The starting design is an antibody Fv set against a mostly helical face of anaerobic ribonucleoside-triphosphate reductase from Clostridiaceae (the sequence may cover just one domain).

Target: MKIIKRSGNIESFNLEKIRTSLENCANDVNVTLTEGDIKTILSDILSTLEKTRKDASPTSVYEIRGLIYTILINHKFETLCKAYMFEE

Starting Fv: VH: EVKLLESGGGLVKPGGSLKLSCTASGIIIKYKRMSWVRQIPEKRLEWVASIAVQGNAEYPDSVAGRFTISRDNVRNILYLQMSSLRSEDTALYYCARLNLPSYWGQGTLVTVSS VL: DIVMTQAAFSNPVTLGTSASISCRSTKSLQKYDGTNQLYWYLQKPGQSPQLLIYQASHLYSGVPNRFSSSGSGTDFTLRISRVEAEDVGVYYCAQGLEIPRTFGGGTKLEIK

Predicted structure:
């Protein structure tokens, strides 16, 4: 799967970058994420992308951020959500 | 581009005080955990303070009670207030983002000497 | 506190050959999720430290792939294949598992 960046460039989609970003944001705001929490969040991202994909069409940084917002709110990670969404 | 610029270092006598500043651009420190790391000239690196987004501060035992990290979120400036300074506090003091993305300033030199 | 130990000097290497730098911690840096909270920094002469490797195995953005890291738990090795002149400097390992965050004493890379 490919991802469209804010610049318009197209790159390979990489879940490990999202994992790293979530872990860094959690540390920034003193939130503990368990391995189970991270796996669930990443799995929800992938399953949602699969349900919304017609073909192998790319995702975008905006779609991913919207999914992360919804998933974090649904799992009651409000503080982490605010940290992740603000300022990249 | 992100830039971290430290200032406020200098020569101070034992028992004295100094306040370091780190002016940040290209990064909004309000939303990031920020740290101070010191380096004994060309040798050991030592973490000396961090401040979380909510304002919680952490220090190693070597400086706890003597150093205070703070920030001005409006001016985007990180501070390190140092008091009861000792000769072993002589070092180059870096303003740093230790989490990813990683950023370091150029450092400001503090010399504690009689 | 977790003590990070490095030799002060590497064995001198010829340009274009490989170098290895070791780091040891007094406590396992592995979290229960399997990740190792070890970081490698390079400080070139006159410069601030720059991050090379995070979480023991991940190459930081912009770092050439001739840098790699191996090891887990308490023993870690940074490897530089095809050493170049710009690789000269001091290499620090650091742990990110516990407060206080701690650094090794640094290993100076020497070229023959």
């Amino acid at each position: 799967m490919k991802i469209i960046k804010r610049s318009g460039n197209i790159e390979s989609f990489n879940l490990e970058k999202i994992r790293t970003s979530l872990e860094n944001c959690a540390n920034d705001v003193n939130v503990t994420l368990t391995e189970g929490d991270i796996k669930t969040i990443l799995s929800d991202i992938l399953s949602t992308l699969e349900k919304t994909r017609k073909d192998a069409s790319p995702t975008s940084v905006y779609e991913i951020r919207g999914l992360i917002y919804t998933i974090l709110i649904n799992h009651k990670f409000e503080t982490l959500c605010k940290a992740y969404m603000f300022e990249e | 581009e992100v830039k971290l610029l430290e200032s406020g270092g200098g020569l101070v006598k034992p028992g004295g005080s100094l306040k370091l500043s780190c002016t940040a651009s290209g990064i909004i420190i309000k939303y990031k955990r920020m740290s101070w790391v010191r380096q004994i000239p060309e040798k050991r690196l030592e973490w000396v303070a961090s401040i979380a987004v909510q304002g919680n501060a952490e220090y190693p035992d070597s400086v706890a009670g003597r150093f205070t990290i703070s920030r001005d979120n409006v001016r985007n400036i990180l501070y390190l207030q140092m008091s009861s300074l000792r000769s072993e506090d002589t070092a180059l003091y870096y303003c740093a983002r230790l989490n990813l993305p990683s950023y370091w300033g150029q450092g400001t030199l503090v010399t504690v000497s009689s | 506190d977790i003590v990070m130990t490095q030799a002060a000097f590497s064995n001198p290497v010829t340009l274009g050959t490989s170098a290895s730098i070791s780091c040891r911690s007094t406590k396992s840096l592995q979290k229960y999720d399997g990740t190792n909270q070890l970081y490698w920094y390079l400080q070139k002469p006159g410069q601030s430290p720059q991050l090379l490797i995070y979480q023991a195995s991940h190459l930081y953005s912009g770092v050439p792939n001739r840098f790699s890291s191996s090891g887990s738990g308490t023993d870690f090795t940074l490897r530089i294949s095809r050493v170049e002149a710009e690789d000269v400097g001091v290499y620090y390992c650091a742990q990110g598992l516990e407060i206080p965050r701690t650094f090794g004493g640094g290993t100076k890379l020497e070229i023959k």

All structures and changes in binding here are predictions rather than measurements. Antibody residues carry HC or LC for heavy or light chain, unprefixed residues belong to the target, and numbering is sequential along each chain.

The heavy chain gathers around target N27 and D28. HC R33 and HC N99 hydrogen bond to both, HC R97 forms a salt bridge with D28, and HC V53 pairs backbones with it. Nearby, HC Q54 meets V29, HC L100 meets N24, and HC Y31 rests on F86. On the light-chain side, LC Q55 hydrogen bonds to E23, which also has the like-charged LC D33 close by.

## Variant 1: HC A52S

With HC A52S, predicted affinity falls. The alanine, in CDR-H2, only grazes D28 and N30. Serine adds a hydroxyl that may lack room or a partner there, but the variant has no reliable pose to check this against. The starting design remains the template, meaning the best design so far.

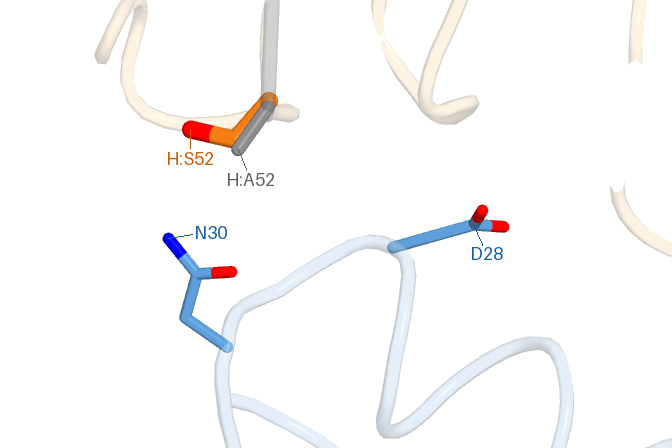
HC A52S beside target D28 and N30, with the old side chain gray, the new one orange and target residues blue. These views use one predicted model apiece and draw its polar contacts as dashes; some don't hold up in repeat predictions, and the text doesn't count them.

## Variant 2: HC Y31N/R33K/A52K, LC D33S

Combining HC Y31N/R33K/A52K with LC D33S lowers predicted affinity. The swaps remove the ring lying on F86, replace the arginine bonded to N27 and N30, and put a long lysine where alanine sat. They also remove the negative charge near E23. The new pose is uncertain, and no single swap can be blamed.

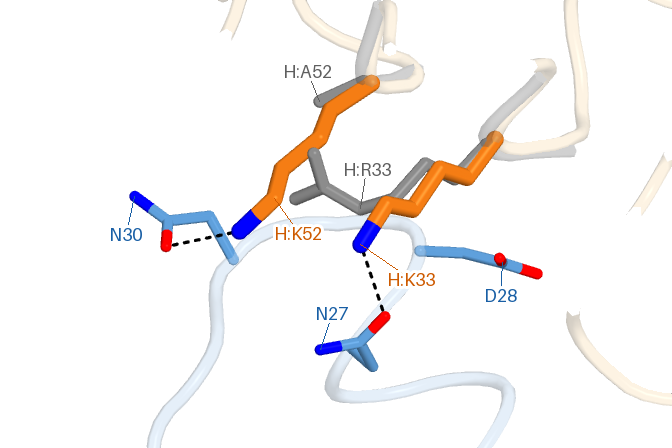
HC R33K/A52K with target N27, D28 and N30.

## Variant 3: HC I28A/R97I, LC Y54R/Q55L

HC I28A/R97I plus LC Y54R/Q55L sends predicted affinity sharply down. In the template, HC I28 has no lasting contact and LC Y54 just brushes T20. The likelier costs are HC R97I and LC Q55L, since hydrocarbon side chains cannot keep the salt bridge to D28 or the hydrogen bond to E23. Without a dependable pose, that remains an inference.

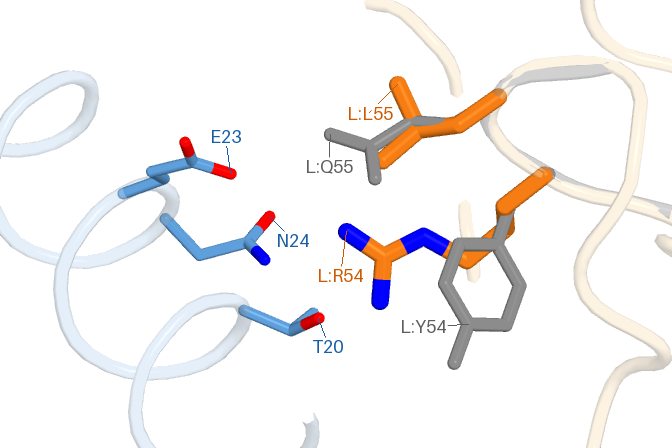
LC Y54R/Q55L laid onto the template's pose, with target T20, E23 and N24.

## Variant 4: HC I28T/A52D

For HC I28T/A52D, predicted affinity falls steeply. Aspartate at HC 52 would sit beside D28, so repulsion or crowding is plausible, while HC I28 has no steady contact to lose. The complex is not placed reliably, and this pair alone cannot separate the swaps.

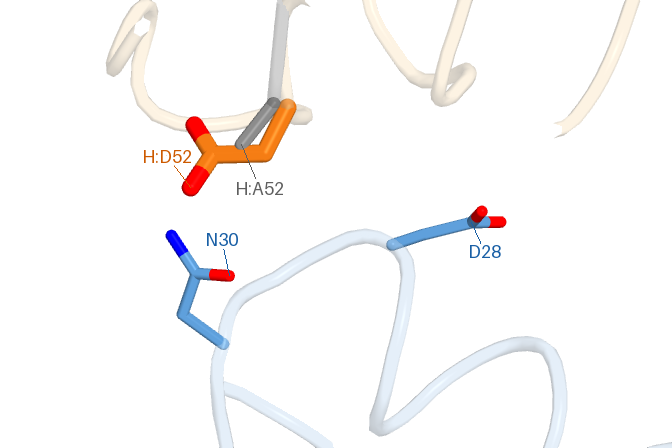
HC A52D laid onto the template's pose, next to target D28 and N30.

## Variant 5: HC R33Y, LC D33E

Pairing HC R33Y with LC D33E gives a large fall in predicted affinity. Tyrosine probably cannot reproduce the hydrogen bonds that arginine's branched tip makes to N27 and N30, and glutamate keeps a negative charge near E23. Both readings rest on the old contacts, as the new arrangement is unresolved.

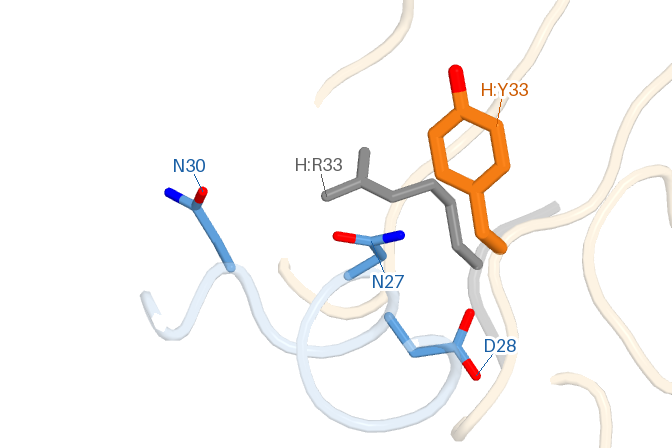
HC R33Y with target N27, D28 and N30.

## Variant 6: HC A52D

On its own, HC A52D lowers predicted affinity. No clear pose emerges. An acid next to D28 looks unfavorable, but neutral serine also loses here, so limited space or the cost of burying a polar group may be the shared cause.

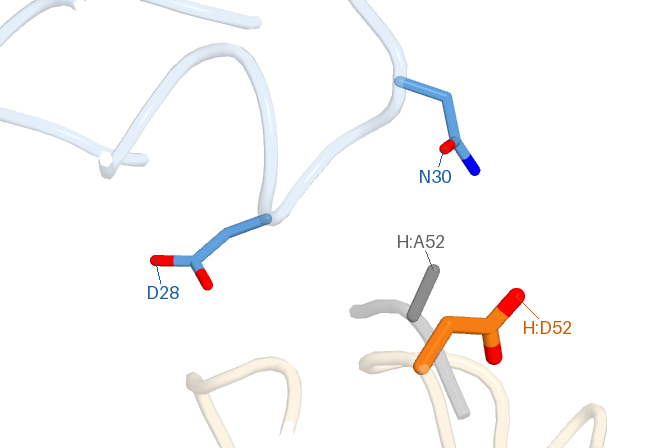
HC A52D beside target D28 and N30.

## Variant 7: HC I28T

On its own, HC I28T raises predicted affinity. Where isoleucine makes no stable contact, this CDR-H1 threonine lies against F86 and hydrogen bonds to E88 through both side chain and backbone. Its methyl and hydroxyl seem well matched to a loop offering a ring near an acid. Elsewhere, HC K32 gains a salt bridge to E88, and LC Y32 bonds to the E35 backbone.

This becomes the template. It also points to HC A52D as the liability in variant 4, though the contacts don't explain why that pair fares worse than the aspartate alone.

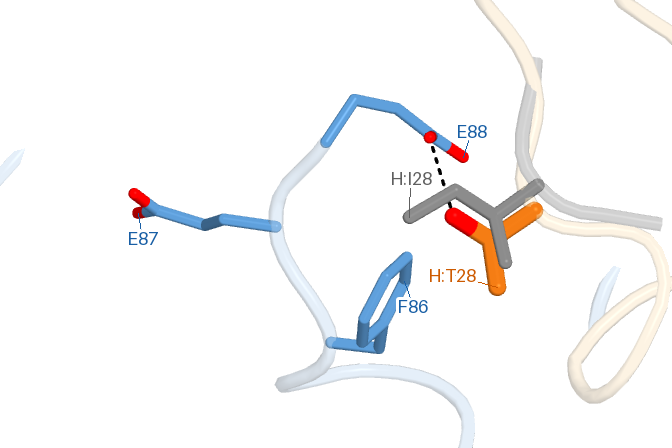
HC I28T with target F86, E87 and E88.

## Variant 8: HC A52S/N56Q

With HC A52S/N56Q, predicted affinity drops sharply. Both original residues lightly touch N30, and the variant has no trustworthy pose. The serine has already lost by itself, and the longer glutamine might add crowding, but such light contacts do not account for so large a drop.

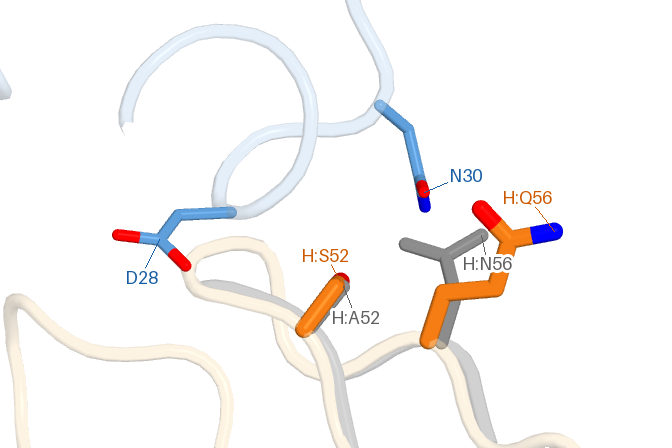
HC A52S/N56Q laid onto the template's pose, with target D28 and N30.

## Variant 9: HC I27N/N99Q

HC I27N/N99Q brings a steep fall in predicted affinity. HC I27 only skims E88, whereas HC N99, in CDR-H3, sits against N24 and hydrogen bonds to N27 and D28. Glutamine's extra methylene could push the same amide out of register. The pose is uncertain, however, and either swap may contribute.

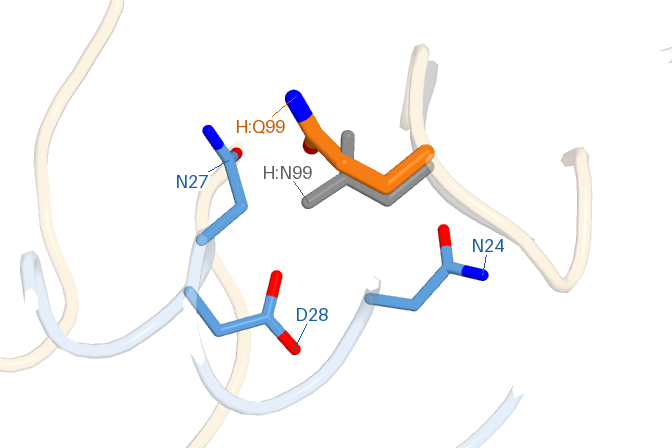
HC N99Q laid onto the template's pose, with target N24, N27 and D28.

## Variant 10: HC R33K/N56D/R97Q, LC Y32D

Under HC R33K/N56D/R97Q with LC Y32D, predicted affinity falls a long way. The set alters the arginine at N27, removes D28's salt-bridge partner and puts an acid near N30. Another acid replaces the tyrosine that lies on T34 and E35 and bonds to the L33 and E35 backbone. No firm pose is available, but a more negative binder probably suits this acidic surface poorly.

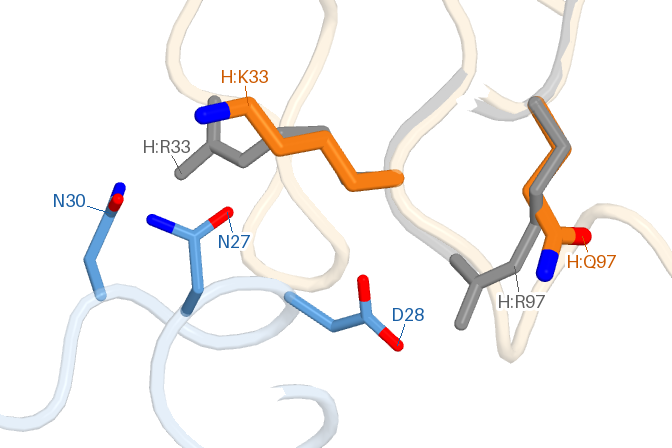
HC R33K/R97Q laid onto the template's pose, with target N27, D28 and N30.

## Variant 11: HC K30A, LC D33S/T35Y/S57K

Under HC K30A with LC D33S/T35Y/S57K, predicted affinity rises. In CDR-L1, LC S33 removes the like charge near E23 and just brushes E35. LC Y35 spans a gap that threonine does not, hydrogen bonding to E16 and leaning on R19. HC 30 and LC 57 have no steady contact before or after.

Nearby, LC Y32 trades its bond to the E35 backbone for packing against I38, and LC Q55 picks up its E23 hydrogen bond again. Less repulsion and longer reach are the likely gains, although no swap is isolated. All four enter the template.

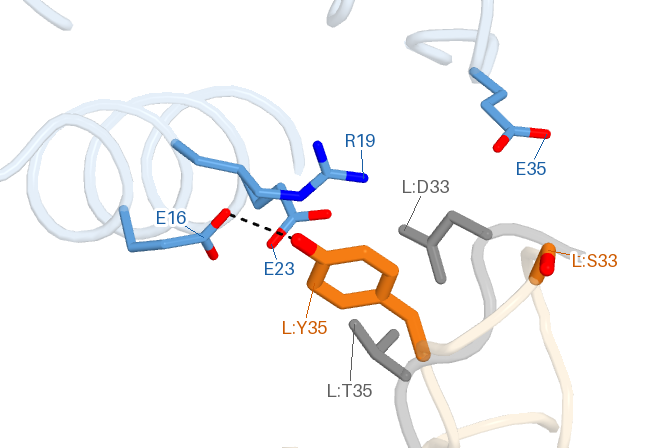
LC D33S/T35Y with target E16, R19, E23 and E35.

## Variant 12: HC R33K/N99F

HC R33K/N99F lowers predicted affinity. Lysine keeps arginine's contacts with N27, D28 and N30, and in this comparison HC 99 only grazes N27 as either residue, so the local contacts explain little. Farther off, HC T28 loses its hydrogen bonds to E88, which may outweigh new contacts from LC Y32 to E23 and LC Y35 to E16.

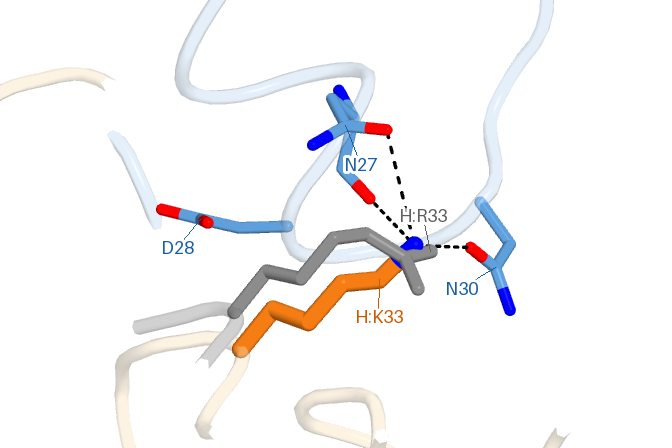
HC R33K with target N27, D28 and N30.

## Variant 13: HC A52S, LC H58N

When HC A52S joins LC H58N, predicted affinity falls sharply. Serine touches D28 and N30 as lightly as alanine does, while LC N58 gives up histidine's hydrogen bond and packing with E16. HC T28 also lets go of F86 and E88, and new salt bridges from HC K32 and HC R97 to E87 apparently fail to compensate. Both swaps may carry a cost.

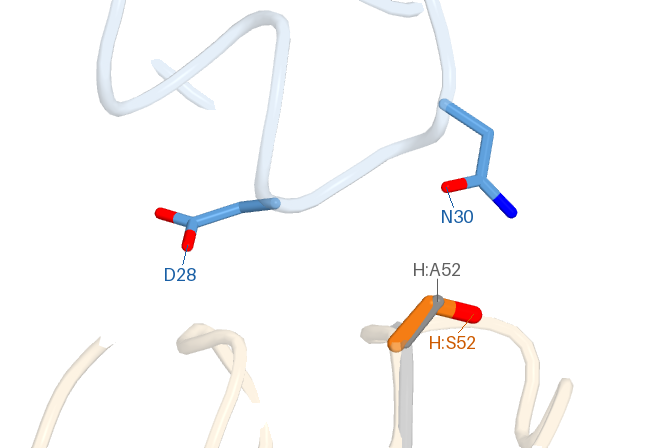
HC A52S next to target D28 and N30.

## Variant 14: HC V53L/Q54R

HC V53L/Q54R produces a large drop in predicted affinity. The original CDR-H2 pair hydrogen bonds to the backbone of D28 and V29 and nestles against V29. Such bonds need a close approach, which larger side chains might prevent, though the variant's placement is too uncertain to tell.

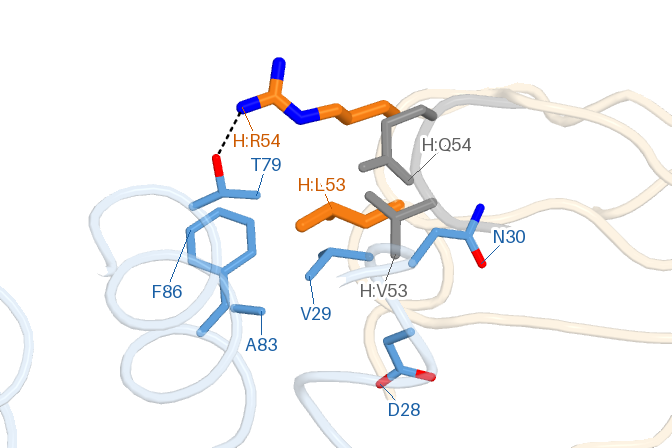
HC V53L/Q54R with target D28, V29, N30, T79, A83 and F86.

## Variant 15: HC K32Y

With HC K32Y, predicted affinity falls steeply. The lysine forms a salt bridge with E88 that neutral tyrosine cannot replace. There is no reliable new pose, but this single swap suggests that the position needs positive charge, a flexible side chain, or both.

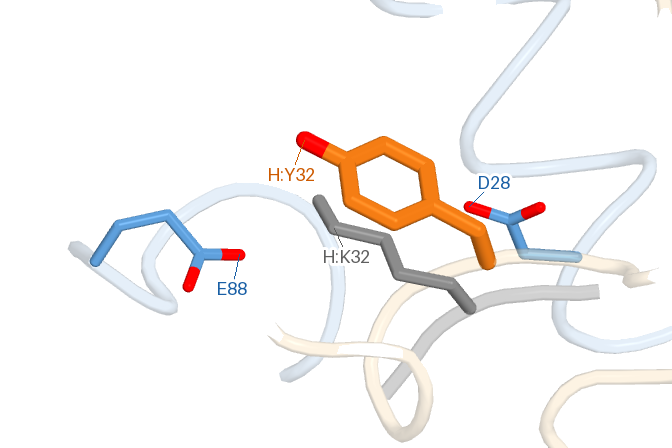
HC K32Y laid onto the template's pose, with target D28 and E88.

## Variant 16: HC K32R/S102Q

With HC K32R/S102Q, predicted affinity rises. Arginine keeps the E88 salt bridge and adds packing against F86, as suits a flat, charged group near an aromatic ring. LC Y35 also settles against E16. HC 102 has no steady contact either way, so the arginine is the likelier contributor, though it is not tested alone. Both swaps are kept.

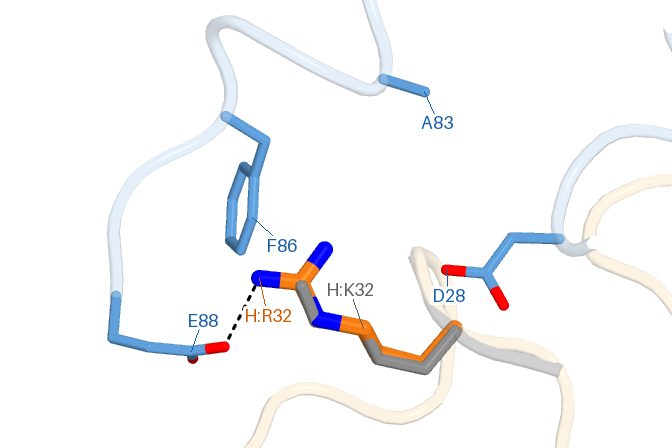
HC K32R with target D28, A83, F86 and E88.

## What the predictions favor

Variant 16 is the best design overall, with predicted affinity far above the start. It carries HC I28T/K30A/K32R/S102Q and LC D33S/T35Y/S57K, and its interface is modelled with confidence.

Final Fv: VH: EVKLLESGGGLVKPGGSLKLSCTASGITIAYRRMSWVRQIPEKRLEWVASIAVQGNAEYPDSVAGRFTISRDNVRNILYLQMSSLRSEDTALYYCARLNLPQYWGQGTLVTVSS VL: DIVMTQAAFSNPVTLGTSASISCRSTKSLQKYSGYNQLYWYLQKPGQSPQLLIYQAKHLYSGVPNRFSSSGSGTDFTLRISRVEAEDVGVYYCAQGLEIPRTFGGGTKLEIK

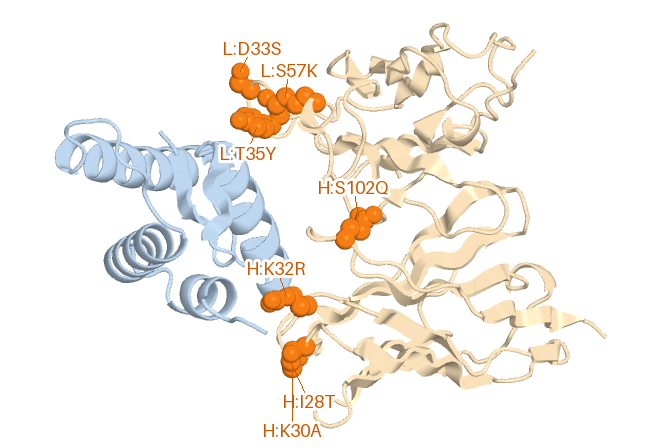
The final complex, with the target pale blue, the binder pale orange and side chains that differ from the start as orange spheres.

At the center, the predictions favor keeping the polar network around target N24 to N30: arginines at HC 33 and HC 97, a short amide at HC 99, and the close fit of HC V53, HC Q54 and HC L100. At F86 and E88, they favor a small hydroxyl side chain at HC 28 and a long cation at HC 32, alongside the ring of HC Y31. On the light chain, the preferred set has tyrosines at LC 32 and LC 35, a small neutral residue at LC 33, LC Q55 bonding to E23 and LC H58 against E16.

The predictions argue against enlarging HC A52, adding acids near D28 or E35, putting bulkier residues at HC 53 and HC 54 together, and removing the positive charges that pair with D28 and E88.